The starting design was a 72-residue minibinder that laid three helices against a histidine triad (HIT) related protein.

Target sequence: MVLDSSCVFCNEIITKRNAAIVAENDMVISFMDNAPVEPGHILVIPKEHFENIFDIDSRYYIEVQLMAKRVAKAVMKAMGADGINIGQNNGWCANQRVMHFHVHVIPRWCDKPFKWGRLNVSFDDLSETARKIAKVYNEMEKNGDFE

Starting binder: GTLSWPNMMVLYMKEEQAKKALRHFKQKAAYIKENYDPEGEDAERKREDYEEALEMIALIKKRLAKLKKEKQ

Backbone model:
């Protein structure tokens, strides 16, 4: 497992597990963005260090996308969202802020105006939201609903 | 509260990463300030982007100062 000592995700998420984790497997982990655009904003990352789309190993890239798809379904249901934005930025000029490949999964509601900025949320609130989404994720996995 | 993941990343930066990031955010802040239109459709977004850039600059400067002290 290749990690980078200067990477916040390698240290805080993968090694220390100091995050509100939603779902994971042996290659990929998903967790709450701690300054979310919307309630339920999730990040999905590989468990090895790759900076962007140009250096990520294809096997990890595929698994990140598959997890993002599963997480999108779970968050849509758990949060009662009307839609999902999925995004991925490569490089500072494309607004990548953490240099570890990550996919954003952001729930959206038709009756909420688009707003700028990020929410200020406590870890307890993130943990509660993560448990809510994880419960739905686990139920969907058990019932074969990701197929 | 807890630092955002981008803000917490600053605590892990090595010197060269921090210098690169500082140049980036200084350029971003200068561009926004020079091109800001308070009556523009995106004025609130631009103000928020500017303030975020300034916050990141301050954090990176603190990180660089800490790294310099650790070398002494």
């Amino acid at each position: 497992m290749v990690l980078d000592s200067s990477c916040v995700f390698c240290n805080e998420i993968i090694t220390k597990r100091n995050a509100a984790i939603v779902a994971e497997n042996d290659m990929v982990i998903s967790f709450m963005d701690n300054a979310p655009v919307e309630p339920g904003h999730i990040l999905v990352i590989p468990k090895e260090h790759f900076e962007n789309i140009f250096d990520i190993d294809s096997r990890y890239y595929i698994e990140v996308q598959l997890m993002a798809k599963r997480v999108a379904k779970a968050v849509m249901k758990a949060m009662g969202a009307d839609g999902i934005n999925i995004g991925q930025n490569n490089g500072w000029c494309a607004n990548q802020r953490v240099m570890h490949f990550h996919v954003h999964v952001i729930p959206r509601w038709c009756d909420k105006p688009f707003k700028w900025g990020r929410l200020n949320v406590s870890f307890d609130d993130l943990s509660e939201t993560a448990r809510k989404i994880a419960k739905v994720y686990n139920e969907m996995e058990k019932n074969g609903d990701f197929e | 509260g807890t630092l955002s993941w981008p803000n917490m990343m600053v605590l892990y930066m090595k010197e060269e990463q921090a210098k690169k990031a500082l140049r980036h955010f200084k350029q971003k802040a200068a561009y926004i300030k020079e091109n800001y239109d308070p009556e523009g459709e995106d004025a609130e977004r631009k103000r928020e982007d500017y303030e975020e850039a300034l916050e990141m600059i301050a954090l990176i400067k603190k990180r660089l100062a800490k790294l310099k002290k650790e070398k002494q």

All structures and binding changes described here were computed, and none was measured.

Helix 1 set W5 among the target's F9, I13, A19 and F31, and Y12 against its V8, N11 and E12. Helix 2 gathered A21, H24 and F25 around target W92, while helix 3 reached target W116. Each candidate was made from the best variant so far, the working design.

The first candidate, W5N+E48N, replaced that tryptophan and a glutamate touching target W116 and G117. Predicted binding was greatly reduced, and no reliable pose emerged. Asparagine probably could not fill the tryptophan's hydrophobic pocket, though the two mutations were not separated.

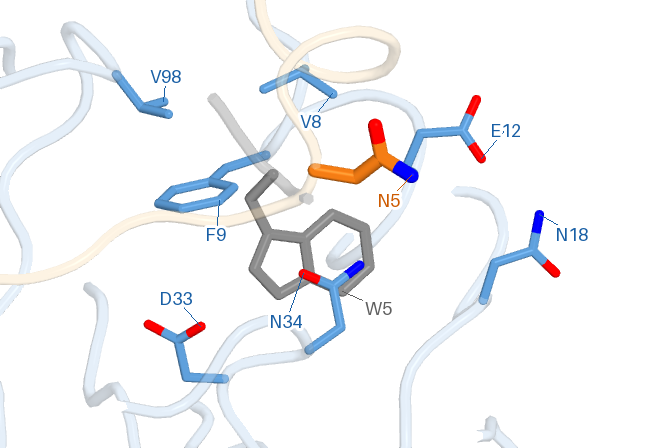
W5N beside target F9, E12 and N34, with the old side chain gray, the new one orange and target residues blue. Dashes in these pictures mark polar contacts in a single prediction; a bond that most other predictions lack is treated as absent in the text.

K14Y+Q17L changed a loop lysine resting on target S6 and a helix 2 glutamine hydrogen-bonded to it. The pair was computed to be highly unfavorable, leaving the binder's placement uncertain. Leucine's side chain cannot hydrogen-bond, and this polar edge may suit hydrophobic groups poorly.

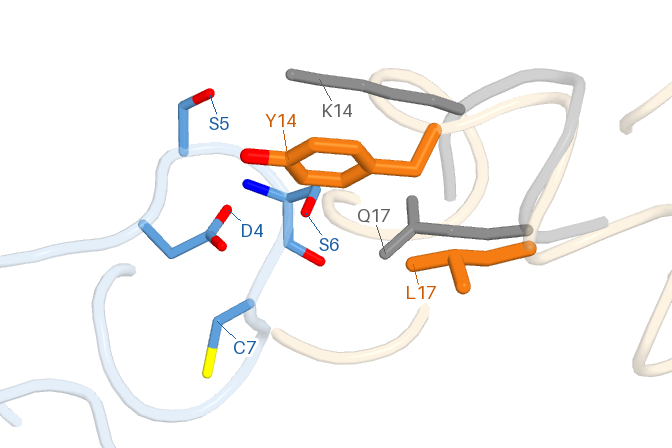
K14Y+Q17L laid onto the earlier design's pose, near target S5, S6 and C7.

L3Y+M13L altered two loop residues: L3 bonded through its backbone to target N34, and M13 grazed target W92. Predicted binding was essentially unchanged. Small contacts shifted, but the backbone bond survived, as expected of an interaction that needs no particular side chain.

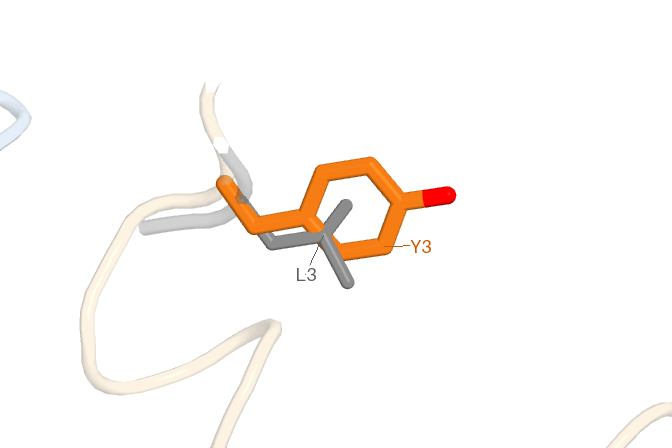
L3Y, with no target residue near enough to draw.

In Y12H+H24I, the outgoing tyrosine had hydrogen-bonded to target E12 and K16, and the outgoing histidine had leaned on target W92. Predicted binding was reduced. No dependable pose resulted, but a histidine at position 12 may be too short to reach the tyrosine's partners.

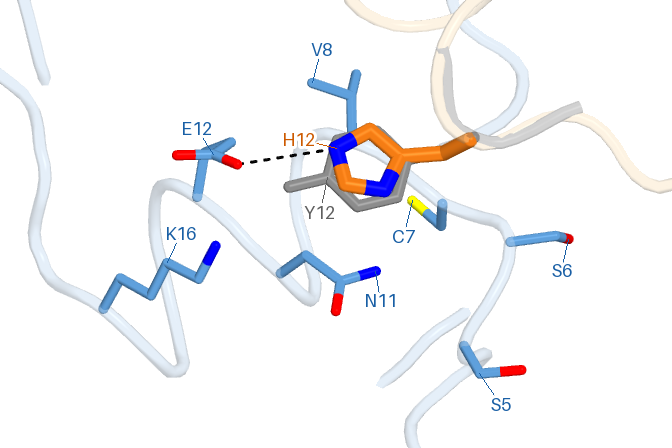
Y12H among target V8, N11, E12 and K16.

H24F+E48V exchanged the histidine on target W92 and the helix 3 glutamate that met target W116 and hydrogen-bonded to the G117 backbone. Predicted binding improved, and this became the working design. F24 contacted target W92 and C93, whereas V48 only brushed W116 and G117. Nonpolar surface beside either tryptophan might have helped, but neither mutation could be credited alone.

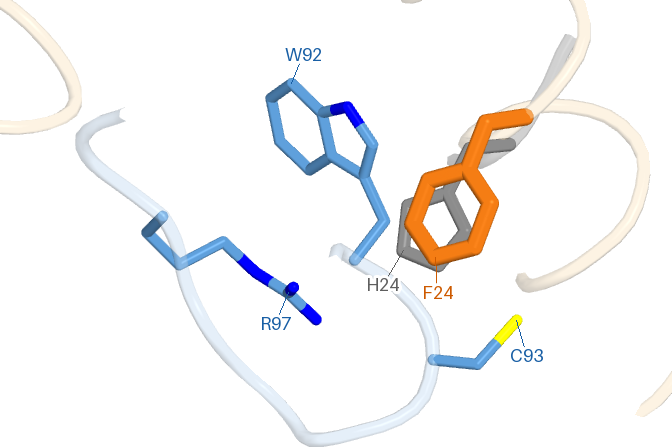
H24F with target W92, C93 and R97.

K28E+V48I reversed a helix 2 charge near the like-charged target R97 and enlarged the valine skimming target W116. The computed effect was neutral. E28 formed a salt bridge with R97 and I48 settled against W116, so these attractive-looking contacts did not explain the result.

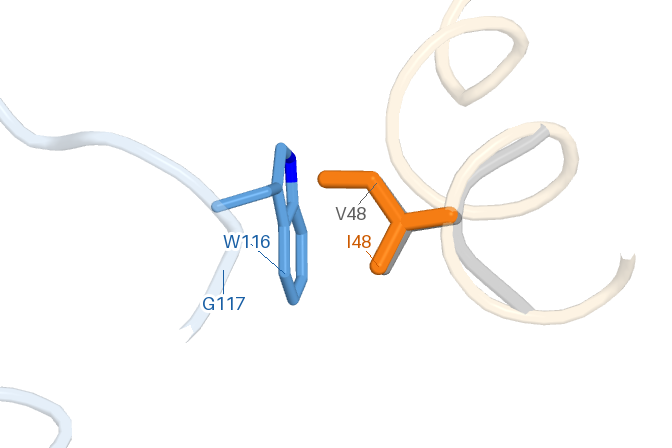
V48I next to target W116 and G117.

Y12N+F24M removed the rings lying against target V8 and E12 on one side and W92 and C93 on the other. Predicted binding was sharply reduced, with no convincing pose. Asparagine probably lacked the tyrosine's reach and packing surface, and the methionine may have added to the loss.

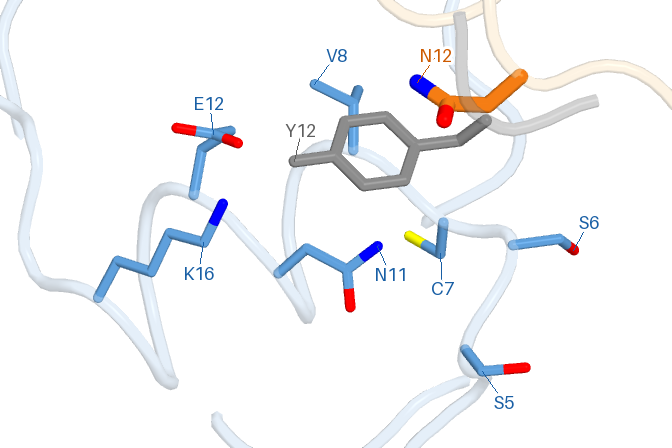
Y12N facing target V8, E12 and K16.

W5I+F25Y changed the tryptophan beside target F9 and F31, along with a phenylalanine touching target W92 and R97. This was computed to be very unfavorable, and the binder found no trustworthy position. As with asparagine, losing the broad indole was the likely cause, suggesting that hydrophobicity alone was insufficient at position 5.

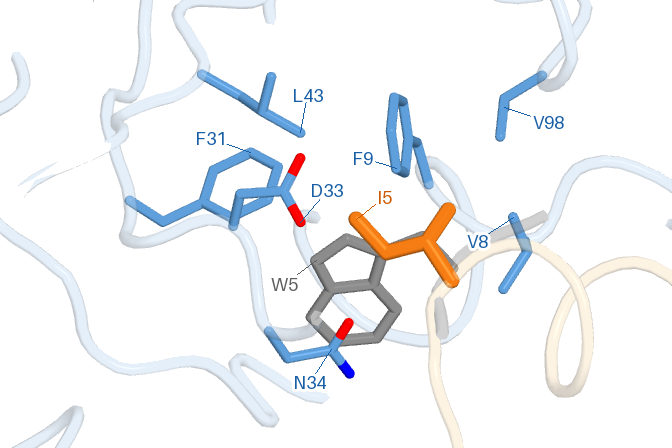
W5I amid target F9, F31, N34 and L43.

K14Q+F24V+F25W altered the lysine on target S6 and both phenylalanines on target W92. Predicted binding was reduced. Q14 made no lasting contact, V24 kept target W92 but lost C93, and W25 retained its predecessor's partners. Thinner packing at position 24 was one plausible cause.

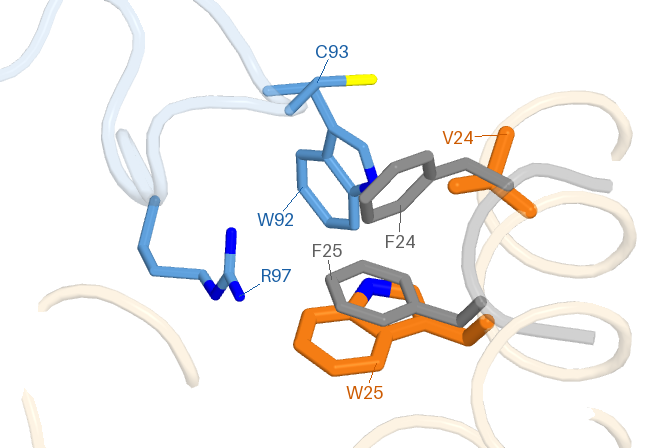
F24V+F25W alongside target W92, C93 and R97.

Y12E+Q17M+K28D replaced the tyrosine bonded to target E12 and K16, a glutamine now just grazing target S6, and the lysine near target R97. The combination was computed to be strongly unfavorable. No pose could be trusted, but a carboxylate facing the target's E12 would probably be repelled.

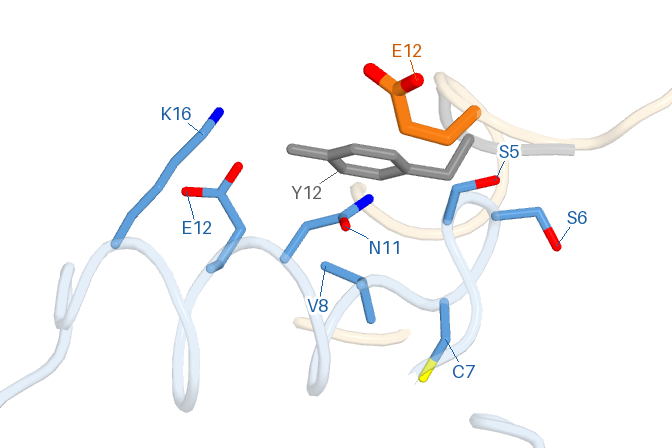
Binder mutation Y12E opposite the target's N11, E12 and K16.

K14M+F24Q revisited the lysine against target S6 and the ring against target W92 and C93. The result was reduced predicted binding. M14 lost steady contact and Q24 touched only W92. This echoed the valine variant and hinted that position 24 preferred a ring, although K14 had changed both times.

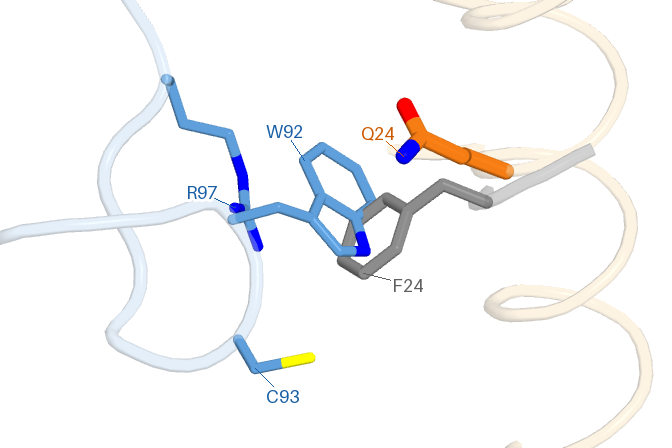
F24Q near target W92, C93 and R97.

Y12Q+R45E substituted the tyrosine spanning target S6 to K16 and a helix 3 arginine lying on target W116. Predicted binding was heavily reduced, and the complex was poorly defined. Lost packing at either site could have been responsible.

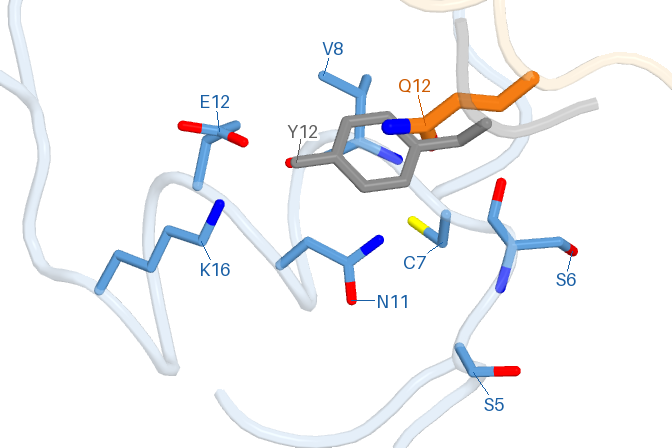
Y12Q beside target S6, V8, E12 and K16.

Y12N+Q17W shortened the same tyrosine and enlarged the glutamine at the edge of target S6. This was computed to be markedly unfavorable, without a settled pose. Added bulk at position 17 apparently could not replace the missing ring.

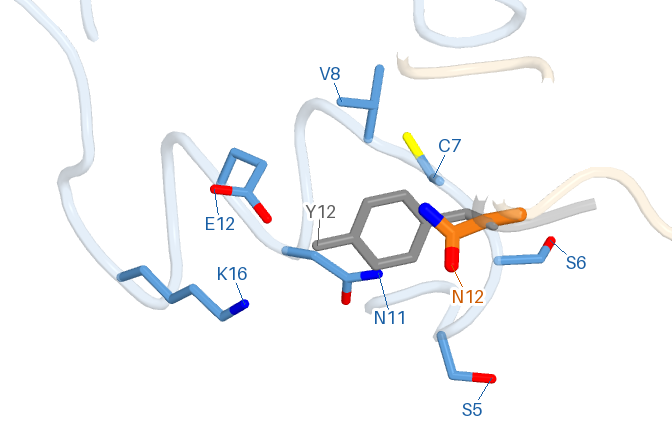
Y12N with target S6, N11 and E12.

M9A+K20E trimmed a helix 1 methionine touching target V8, W92 and V98, and reversed the charge of a helix 2 lysine with no stable partner. Predicted binding was greatly improved, and both mutations were carried forward. A9 touched only target V8. W5 traded contact with target E12 for D33 and regained a hydrogen bond to the M32 backbone, while Y12 reached target C7. A smaller residue may have let helix 1 seat better, though the charge change could also have contributed.

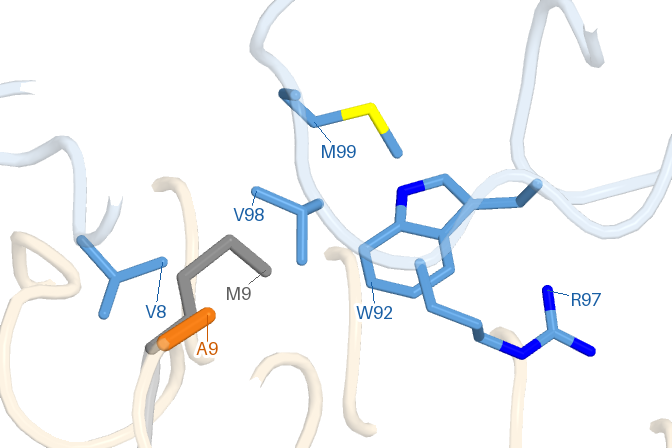
M9A among target V8, W92, R97 and V98.

N7Q+F24H+K33E restored histidine where phenylalanine now touched target W92, C93 and R97, and changed two helical residues lacking regular contacts. The set was computed to be favorable and became the working design. H24 held target W92 and C93, and K28 gained a hydrogen bond to target N95. The cause was not isolated, but phenylalanine was evidently dispensable.

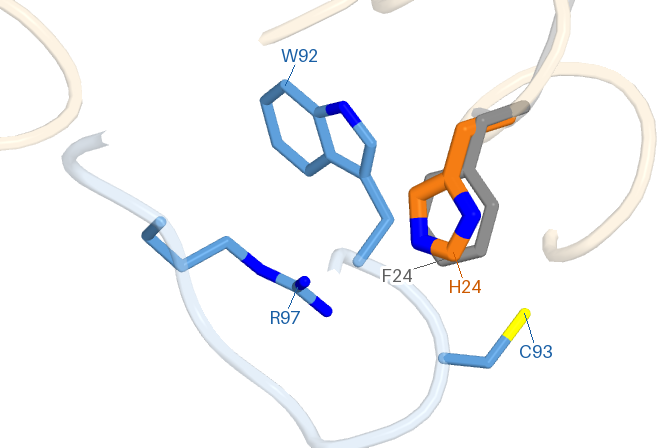
F24H next to target W92, C93 and R97.

A21L+E44I replaced an alanine against target W92 and a helix 3 glutamate against target W116. Predicted binding was severely reduced. Both new residues kept those partners, but F25 left W92, and the hydrogen bonds from Q17 to target S6 and K28 to target N95 vanished. Leucine probably wedged helix 2 away from the surface.

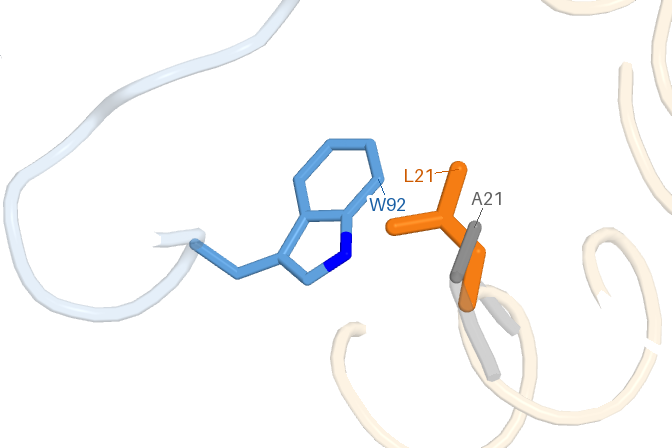
A21L beside target W92.

L3M+P6E+K14T changed the leucine backbone-bonded to target N34, a helix 1 proline on target R97 and V98, and the lysine on target S6. Predicted binding stayed about level. M3 kept the backbone bond, E6 touched R97 and formed a salt bridge with target R118, and T14 scarcely reached S6. The new ion pair may have been offset by lost packing, including that of M8 on target V8.

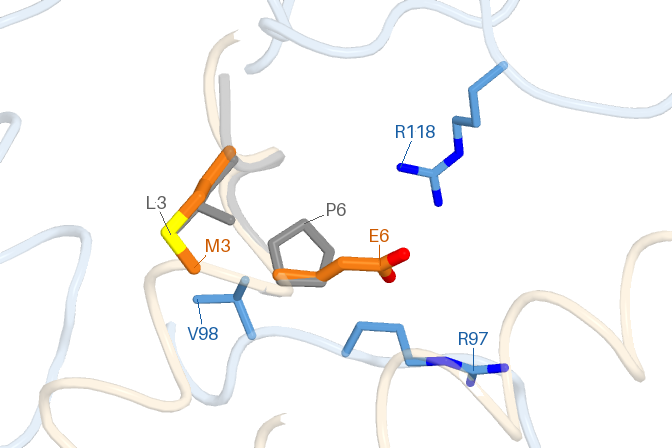
L3M+P6E with target R97, V98 and R118.

Y12Q+V48I exchanged the tyrosine bonded to target E12 and K16 and the valine now resting on target W116 and G117. The pair was computed to be unfavorable. I48 kept the same partners. Q12 touched target V8 and hydrogen-bonded to N11 and E12, but lost S6, C7 and K16, making it the likelier cause.

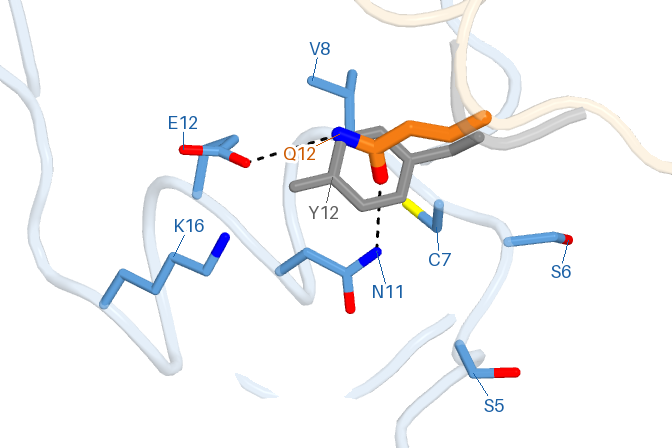
Y12Q facing target V8, N11, E12 and K16.

A9R+Y12L put arginine in place of the alanine on target V8, and leucine in place of the tyrosine reaching target E12 and K16. Predicted binding was much reduced, and no credible pose remained. Arginine may have crowded a tight site near target R97, while leucine offered no hydroxyl.

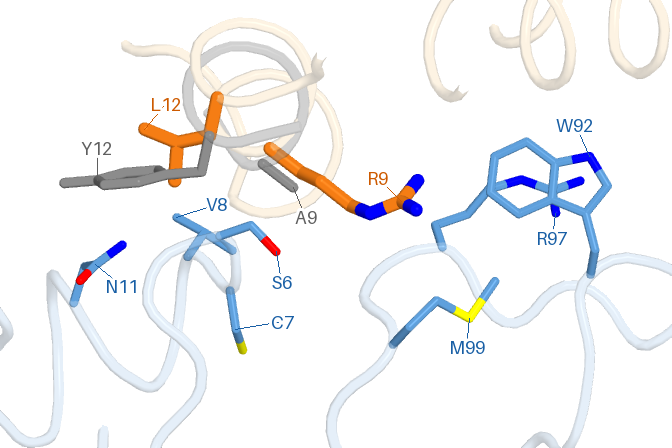
A9R+Y12L near target V8, N11, W92 and R97.

The best design overall therefore carried N7Q+M9A+K20E+K33E+V at position 48, or in full N7Q+M9A+K20E+K33E+E48V, with position 24 back at histidine. Its predicted binding was greatly improved over the start, and its interface was modelled with confidence.

Final binder: GTLSWPQMAVLYMKEEQAKEALRHFKQKAAYIEENYDPEGEDAERKRVDYEEALEMIALIKKRLAKLKKEKQ

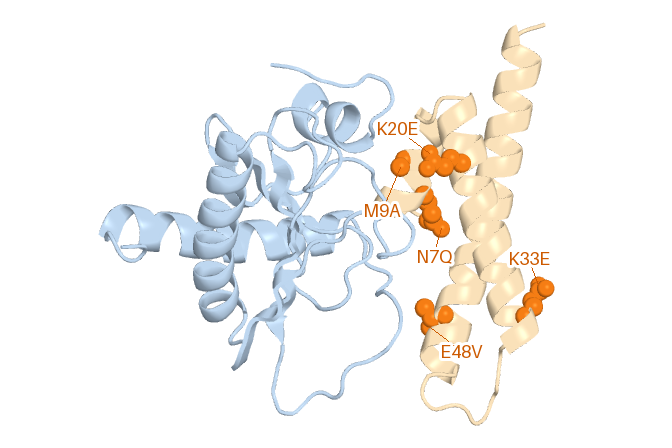
The final complex, with the target pale blue, the binder pale orange and side chains differing from the start as orange spheres.

The predictions favored two aromatic anchors on helix 1: tryptophan at position 5, filling the pocket around target F9, I13 and F31, and tyrosine at 12, combining packing with hydrogen bonds to target E12 and K16. Every candidate replacing either was unfavorable, although each carried other mutations too. Alanine appeared best at 9 and 21, where the helices approached target V8 and W92. Around W92, the favored designs had histidine or phenylalanine at 24 and kept phenylalanine at 25. They also retained Q17 beside target S6 and placed valine at 48 beside target W116, while position 3 tolerated different side chains. The predictions argued against shrinking the anchors, adding bulk at the alanines, or expecting a new salt bridge by itself to improve binding.